User: Which surface of the target does this minibinder cover? The target is a polyketide cyclase/dehydrase/lipid transport protein from Atopobiaceae, possibly one domain of it.

Target sequence: MRVQRAVAASPERVFALIERSVAADMEQAGRKPGPAGIRRGTAYTKSMRTKLGASRSVKVRVEAFDAPHLYEASFTSADGVNRVRYEVESAGGGALVSYEESFEAPTRLGSLNGRIMQRLYAHRAKRRMNALLDVMEAQLAAE

Starting design, 65 residues: DEEEEEEEIRRFSGGDPKAMELMRLMINGNYKAAVALAKASKGDEAVSKIILKIMFYSPYYYLYD

Predicted structure:
């Protein structure tokens, strides 16, 4: 799933926000970036609670980090792999931000109801992804 | 469970009321209100901090098979 947003901020300002967000996520997980900072291969583990109350160990790995243009990461757990990708391009006096998210899970969608639930989930995810970009844009405007 | 969700929100937000409200709005899918709160809270350090954390919080994938 992919959403895009043109923002009135330079690619460098957008990417700095992304980098601070990754650092904040690492800090929440009890880790700080090493002396070399965040880069391809940076990895940490965090514990996340599901809505059903189950605790999950999630391994986060930075798959690409090419400032100010590309950030990609994977989130691996027993439930599957989430991937997020930020692409930032110059556009006029600002930037075009592309946000991409995917999930790969063990295949057990053997029923029509499972396919319907997957489509509803994907639709809700897109609204969330657009809201994240709206919040990012608001944060950039406030800086 | 509501008690567990509220404790997760408190822990994630650092206990700040505005940060907790922003996270609640995002989790419950009240995105218009969440965006409005973020816009109204310019310069608020706790809100800015939760915005940074929300961008990479991925528990939304653990809700369904």
């Amino acid at each position: 799933m992919r959403v895009q947003r043109a923002v009135a901020a330079s690619p460098e300002r957008v990417f700095a926000l992304i980098e601070r967000s990754v650092a904040a996520d690492m800090e929440q997980a009890g880790r700080k970036p090493g002396p070399a900072g965040i880069r391809r291969g940076t990895a940490y583990t965090k514990s996340m609670r599901t809505k059903l109350g189950a605790s999950r160990s999630v391994k986060v790995r930075v798959e690409a980090f090419d400032a100010p243009h590309l950030y990609e990461a994977s989130f691996t757990s027993a439930d599957g792999v989430n991937r997020v990708r930020y692409e930032v391009e110059s556009a006029g006096g600002g930037a075009l931000v592309s946000y991409e998210e995917s999930f790969e899970a063990p295949t057990r969608l053997g029923s029509l109801n499972g396919r319907i639930m997957q489509r509803l989930y994907a639709h809700r995810a897109k609204r969330r992804m657009n809201a994240l970009l709206d919040v990012m844009e608001a944060q950039l405007a406030a800086e | 469970d509501e008690e567990e969700e509220e404790e997760e929100i408190r822990r994630f937000s650092g206990g700040d009321p505005k940060a907790m409200e922003l996270m609640r709005l995002m989790i419950n899918g009240n995105y218009k209100a969440a965006v409005a709160l973020a816009k109204a809270s310019k310069g608020d350090e706790a809100v800015s901090k939760i915005i940074l954390k929300i961008m990479f919080y991925s528990p939304y994938y653990y809700l369904y098979d």

Reply: It covers the target helices bearing Ser21 and Val135, along with neighboring strands. The binder's fourth helix supplies most of the contacts, while its third lies along the target from Arg127 to Asp134. All structures and outcomes here are computed, and none is confirmed by experiment.

User: Is binding to the target enhanced by the F56M+Y62F variant?

Reply: Yes, predicted binding is enhanced, making this the best design so far. Binder Met56 keeps phenylalanine's contacts with target Ser21, Val22, Asp25 and Tyr71 but gives up Phe75, Val84 and Tyr86. Binder Phe62 meets target Arg128, where tyrosine had no regular partner, and binder Pro59 and Tyr60 reach the strands. A flexible methionine may let the helix settle better, though neither mutation is tested alone.

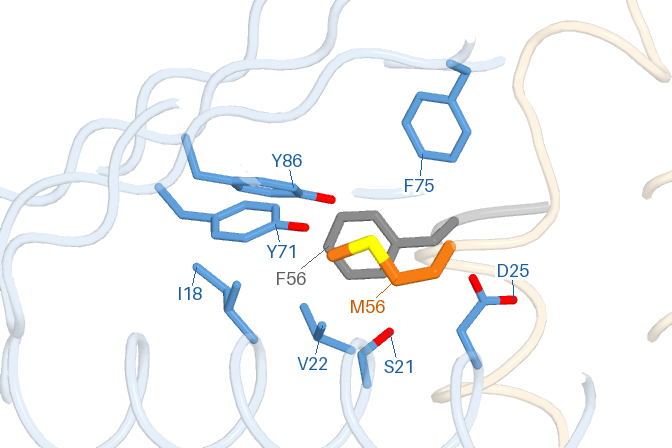
F56M, with the old side chain gray and the new one orange, among blue target residues including Ser21, Val22, Asp25 and Tyr71. Dashes in these pictures mark polar contacts in a single prediction; a bond that most other predictions lack is treated as absent in the text.

User: Does Y61F make this a better binder?

Reply: No, it is predicted to be about the same, so tyrosine stays. Without its hydroxyl, the binder's ring leaves target Arg49, Thr50 and Lys51 for Arg128. The gains and losses may simply cancel.

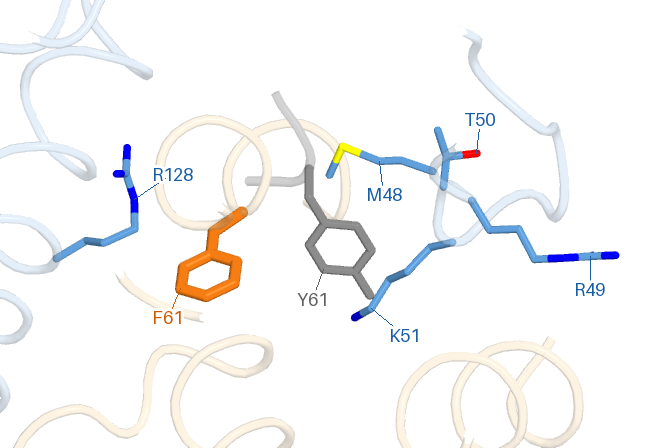
Y61F with target Arg49, Thr50, Lys51 and Arg128.

User: Suppose someone swapped in E8L+A38P+Y57I. Would that be an upgrade for binding?

Reply: No, a large predicted downgrade. Binder Glu8, Ala38 and Tyr57 touch target Arg49, Val135 and Met48 respectively, but the variant cannot be placed reliably. Proline may disrupt the third helix, although the other mutations could share the blame.

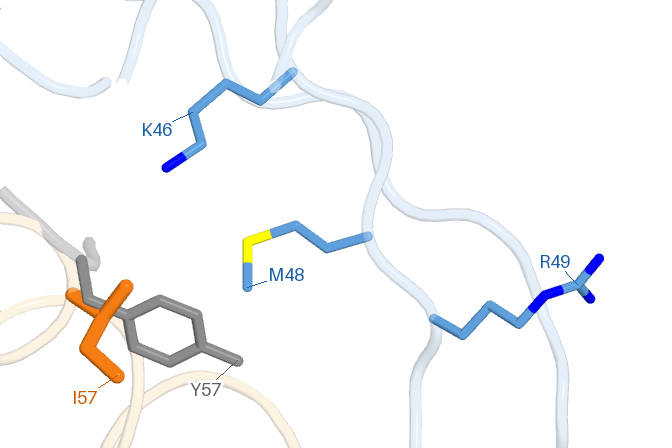
Y57I with target Lys46, Met48 and Arg49.

User: Is binding enhanced by K42L+P59Y?

Reply: No, modelled binding is diminished. Binder position 42 loses target Ala142. Binder Pro59 sits against target Asn82, Val84 and Glu101, whereas tyrosine only grazes Glu101 and Arg128, and the binder shifts. The ring may be too bulky for that spot.

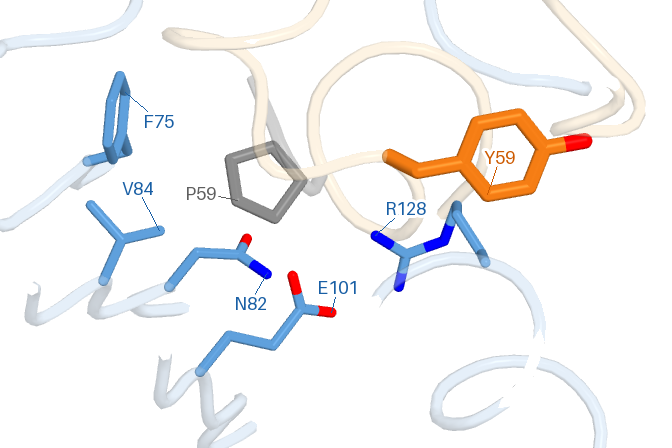
P59Y with target Asn82, Val84, Glu101 and Arg128.

User: Does E5Y+M55V make it a better binder?

Reply: No, a worse one by prediction. Binder Tyr5 rests on target Thr50 and Lys51, replacing glutamate's salt bridge to Lys51. At binder position 55, valine gains target Leu132 but loses Leu17 and Ile18. Either the lost charge pair or the shorter reach could be responsible.

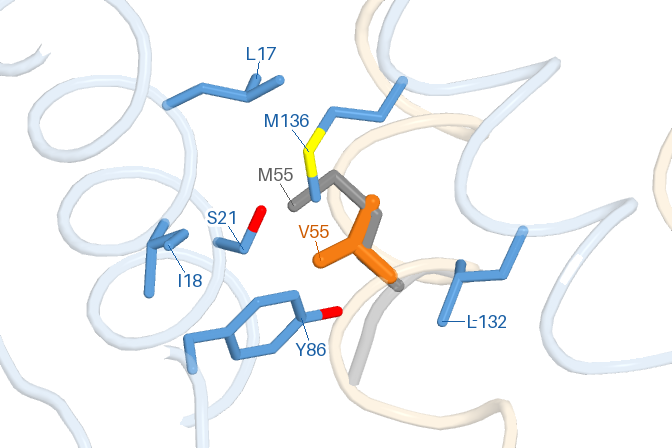
M55V with target Leu17, Ile18, Ser21, Leu132 and Met136.

User: Would swapping in Y31P+S58T be an upgrade?

Reply: No, the computed result is a steep downgrade. Binder Tyr31 lies against target Arg127, Arg128 and Ala131, and proline keeps only Ala131. Binder Thr58 brushes target Met48 and Phe75, where serine had no lasting contact. Trading a broad ring for a helix breaker is the likelier cause.

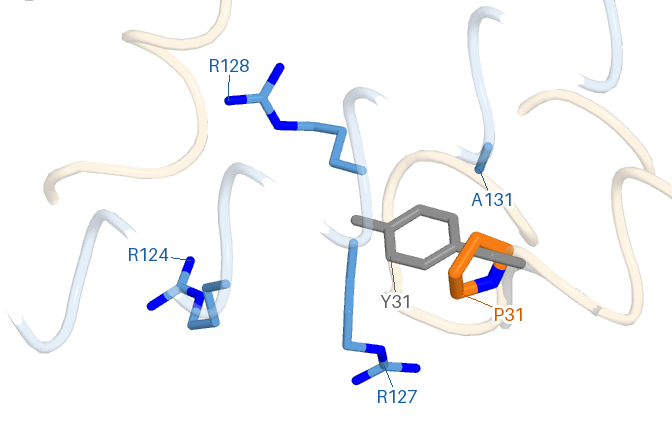
Y31P with target Arg124, Arg127, Arg128 and Ala131.

User: Is binding enhanced by the E4L+L52K variant?

Reply: No, it is predicted to be greatly diminished, with no dependable placement. Binder Glu4 had a salt bridge to target Arg49, and binder Leu52 lay against target Leu17, Arg20 and Ser21. Leucine cannot form that bridge, and lysine may be repelled by Arg20.

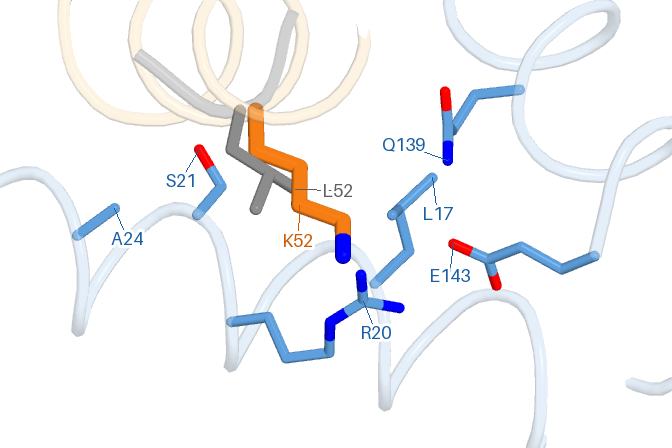
L52K, laid onto the earlier design's pose, with target Leu17, Arg20, Ser21 and Ala24.

User: Does I54M make this a better binder?

Reply: No, a far worse one in the prediction, with its position on the target uncertain. Binder Ile54 only skims target Leu132, so the contacts don't explain the drop. It may support the binder's own fold.

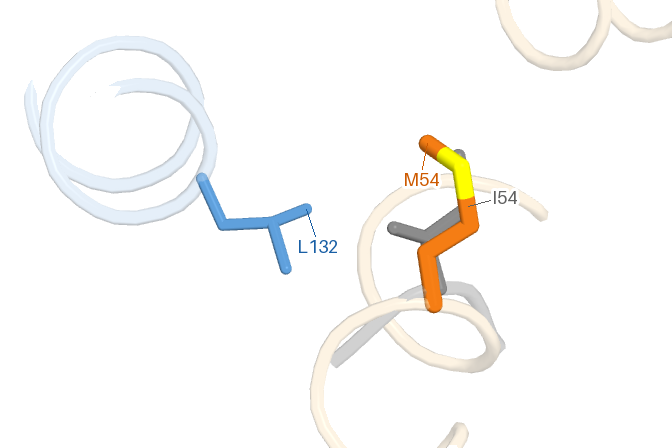
I54M with target Leu132.

User: Suppose someone swapped in F12Y+M55K+M56G. Would that be an upgrade?

Reply: No, a severe predicted downgrade, without a trustworthy bound structure. Binder Phe12 had touched target Gln28. Binder Lys55 would bring charge among target Leu17, Ile18 and Met136, while binder Gly56 removes the side chain covering target Val22 and may loosen the helix. The effects can't be separated.

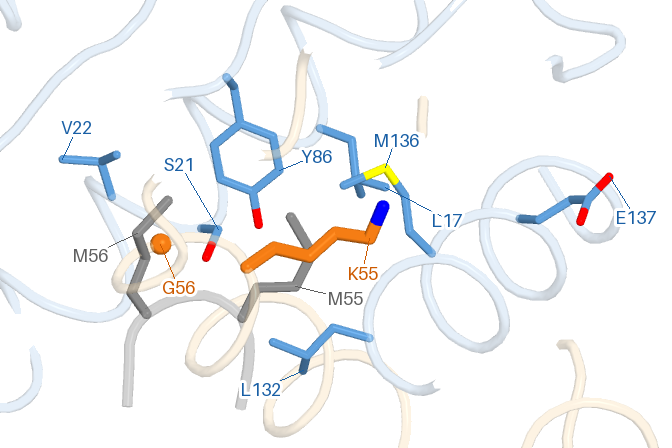
M55K+M56G, laid onto the earlier design's pose, with target Leu17, Ser21, Val22 and Met136.

User: Is binding enhanced by I27D+M56Y+F62W?

Reply: No, expected binding is sharply diminished, and no convincing complex emerges. Binder Ile27 had only grazed target Lys51, so aspartate may instead disturb the fold. Binder positions 56 and 62, facing target Val22 and Arg128 respectively, both grow and may crowd the interface, though phenylalanine did fit at 56.

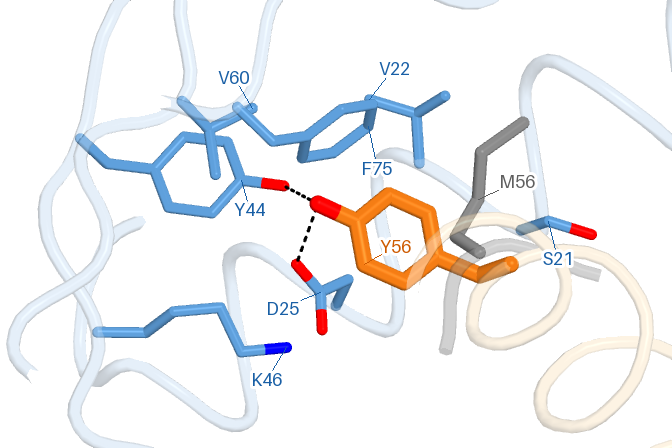
M56Y with target Ser21, Val22, Asp25, Lys46 and Phe75.

User: Does K42E make it a better binder?

Reply: No, it is modelled as much worse and has no reliable placement. Binder Lys42, in a loop, rests on target Ala142. Reversing its charge might cause repulsion from the target's acidic C-terminal end, but the alanine contact alone doesn't explain the result.

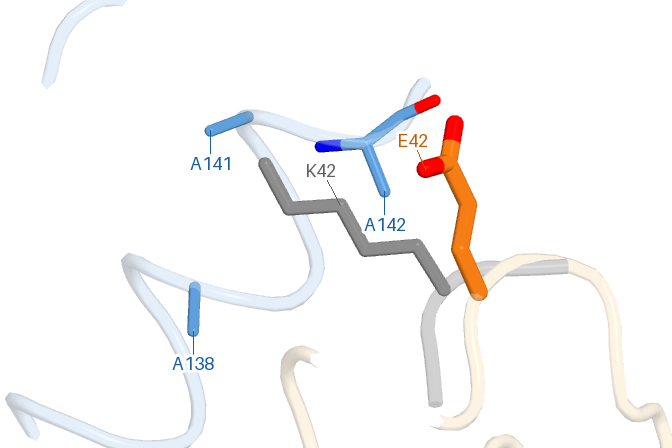
K42E with target Ala138, Ala141 and Ala142.

User: Would swapping in M55I be an upgrade for binding?

Reply: Yes, a predicted upgrade, and it joins the best design so far. Binder Ile55 keeps target Leu17, Ser21 and Met136 while releasing Ile18. Contacts are lost elsewhere too, so they don't account for the gain. Isoleucine, stiffer than methionine and larger than valine, may fit this hydrophobic patch better.

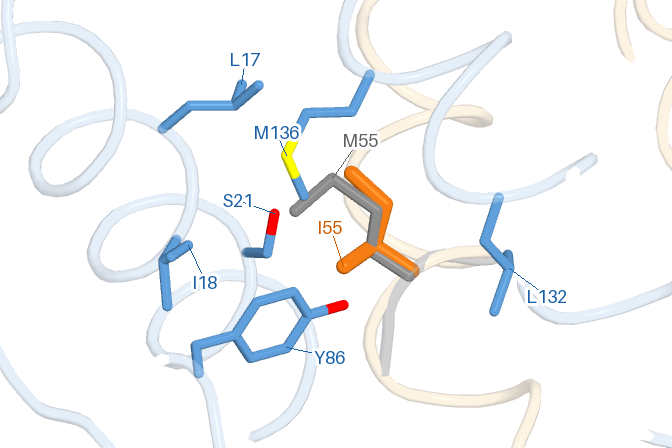
M55I with target Leu17, Ile18, Ser21 and Met136.

User: Is binding enhanced by the I51H variant?

Reply: No, computed binding is greatly diminished, and the bound arrangement becomes uncertain. Binder Ile51 nestles against target Val135 and Gln139. Histidine's flat, polar ring probably suits that spot poorly.

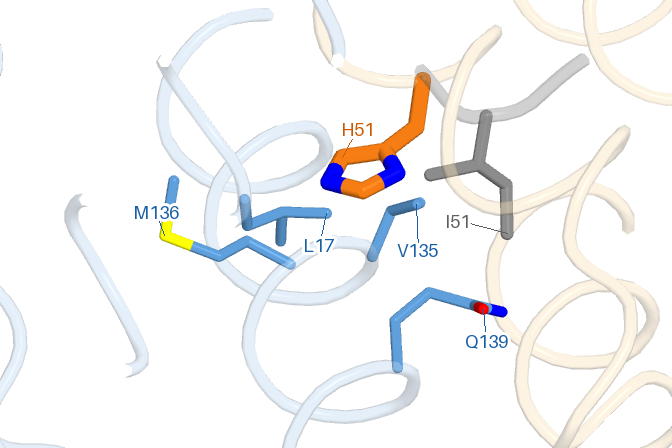
I51H with target Leu17, Val135, Met136 and Gln139.

User: Does F12L make this a better binder?

Reply: Yes, it is predicted to, and the mutation is carried forward. In the binder's first helix, leucine touches target Gln28 just as phenylalanine did, while binder Leu52 trades target Leu17 for Ala24. The smaller side chain may allow a subtle reseating.

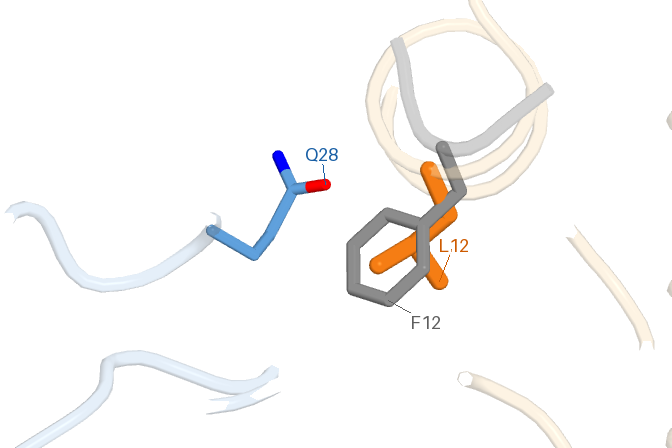
F12L with target Gln28.

User: Suppose someone swapped in D1S+A38I+Y61L. Would that be an upgrade?

Reply: Yes, a modelled upgrade, and all three enter the best design so far. Binder Ile38 presses on target Val135 and Ala138, which alanine scarcely reached. Binder position 1 stays marginal, and binder Leu61 gives up tyrosine's contacts with target Met48 and Thr50. Fuller hydrophobic packing at 38 is a plausible cause, but it isn't isolated.

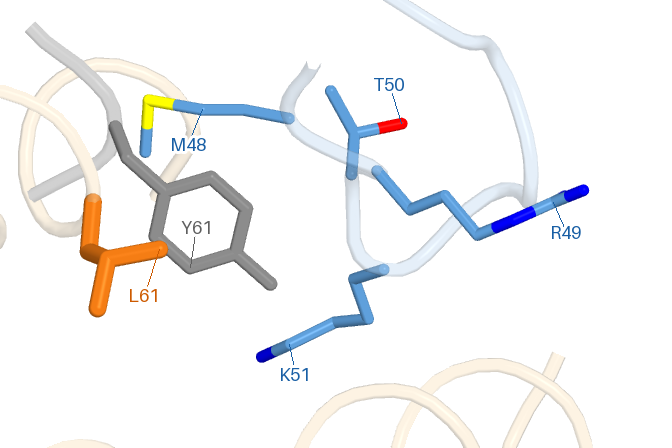
Y61L with target Met48, Arg49, Thr50 and Lys51.

User: Is binding enhanced by L52I?

Reply: No, predicted binding is strongly diminished. Binder Ile52 keeps target Arg20 and Ser21, including the backbone hydrogen bond to Ser21, but loses Ala24. Branching next to the backbone may fit badly here, though the contact change is small for such a drop.

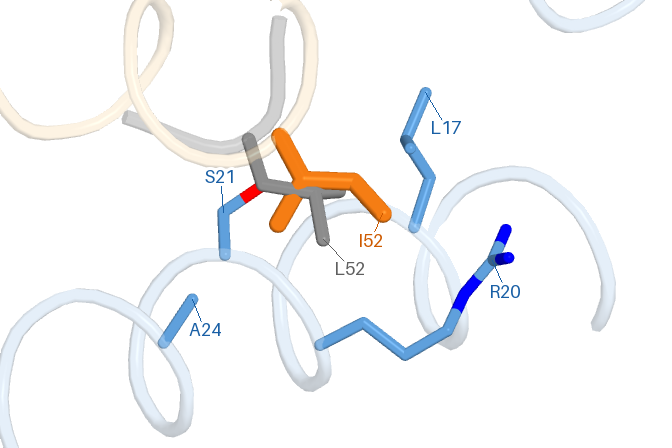
L52I with target Leu17, Arg20, Ser21 and Ala24.

User: Does I54M make a better binder in this newer background?

Reply: No, the prediction is for a worse one. Binder Met54 loses isoleucine's faint contact with target Leu132. The penalty is milder than before, but again hints at a structural role.

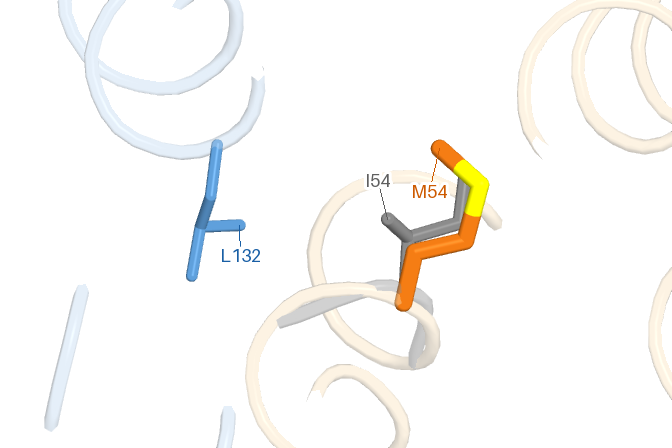
I54M with target Leu132.

User: Would swapping in L52Q be an upgrade?

Reply: No, it is predicted to be more of a wash, so leucine stays. Binder Gln52 still covers target Arg20, Ser21 and Ala24, though the backbone hydrogen bond goes. Taken with L52I, this suggests that shape and reach matter more here than that bond or hydrophobicity.

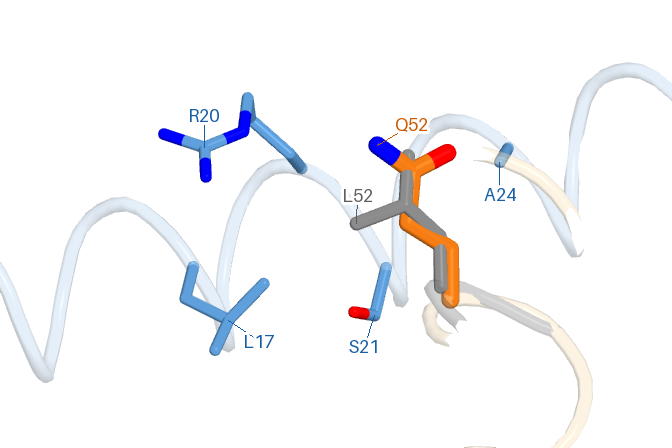
L52Q with target Leu17, Arg20, Ser21 and Ala24.

User: Is binding enhanced by the Y31W+L61K variant?

Reply: No, modelled binding is heavily diminished. Binder Trp31 keeps target Ala131 but loses Arg127 and Arg128, as proline did. Binder position 61 has no regular partner before or after, which points toward 31, though the added charge could contribute.

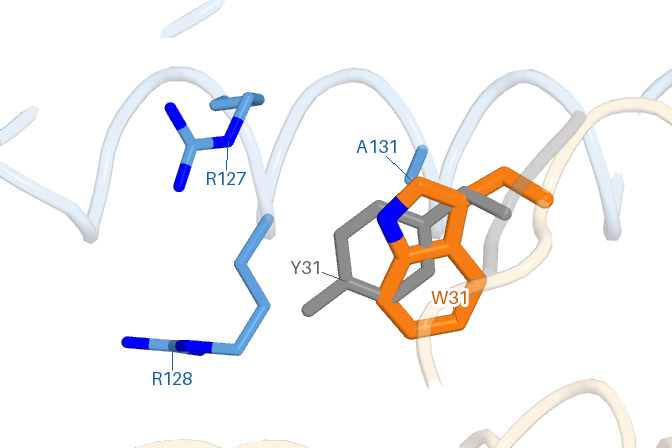
Y31W with target Arg127, Arg128 and Ala131.

User: Which design comes out best overall?

Reply: The one carrying D1S+F12L+A38I+M55I+F56M+Y61L+Y62F. It is predicted to bind far better than the starting design, with a confidently modelled interface.

Final sequence: SEEEEEEEIRRLSGGDPKAMELMRLMINGNYKAAVALIKASKGDEAVSKIILKIIMYSPYLFLYD

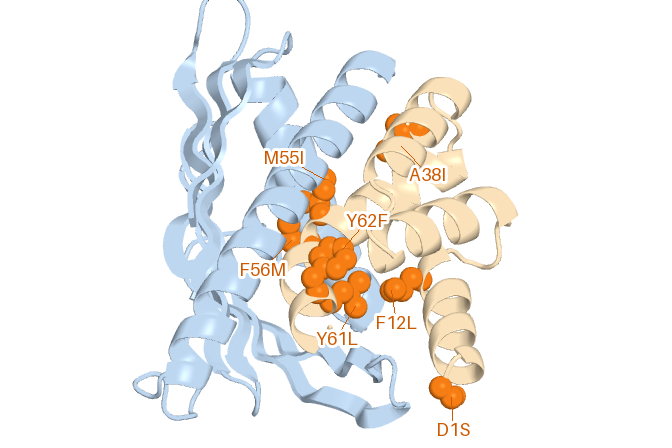
The final complex, with the target pale blue, the binder pale orange and side chains that differ from the start as orange spheres.

User: What does this target want from a binder?

Reply: The predictions favor a fourth helix with medium-sized, nonpolar side chains. Binder Ile51 covers target Val135, binder Ile55 sits among target Leu17, Leu132 and Met136, and binder Met56 lies over target Ser21 and Val22. Binder position 52 takes leucine or glutamine, both of which reach target Ala24. Farther along, binder Tyr57, Pro59, Tyr60, Leu63 and Tyr64 cover the strands, and binder Phe62 meets target Arg128.

On the other helices, they favor binder Leu12 against target Gln28, binder Tyr31 across target Arg127 and Arg128, and binder Ile38 against target Val135 and Ala138. The evidence at binder positions 31, 38, 56 and 62 comes only from combined mutations.

They disfavor histidine at binder position 51, isoleucine at 52, methionine at 54 and glutamate at 42. Less certainly, they argue against proline in the third helix, tryptophan at 31, lysine at 52 or 55, glycine or tyrosine at 56, and a bulky ring at 59.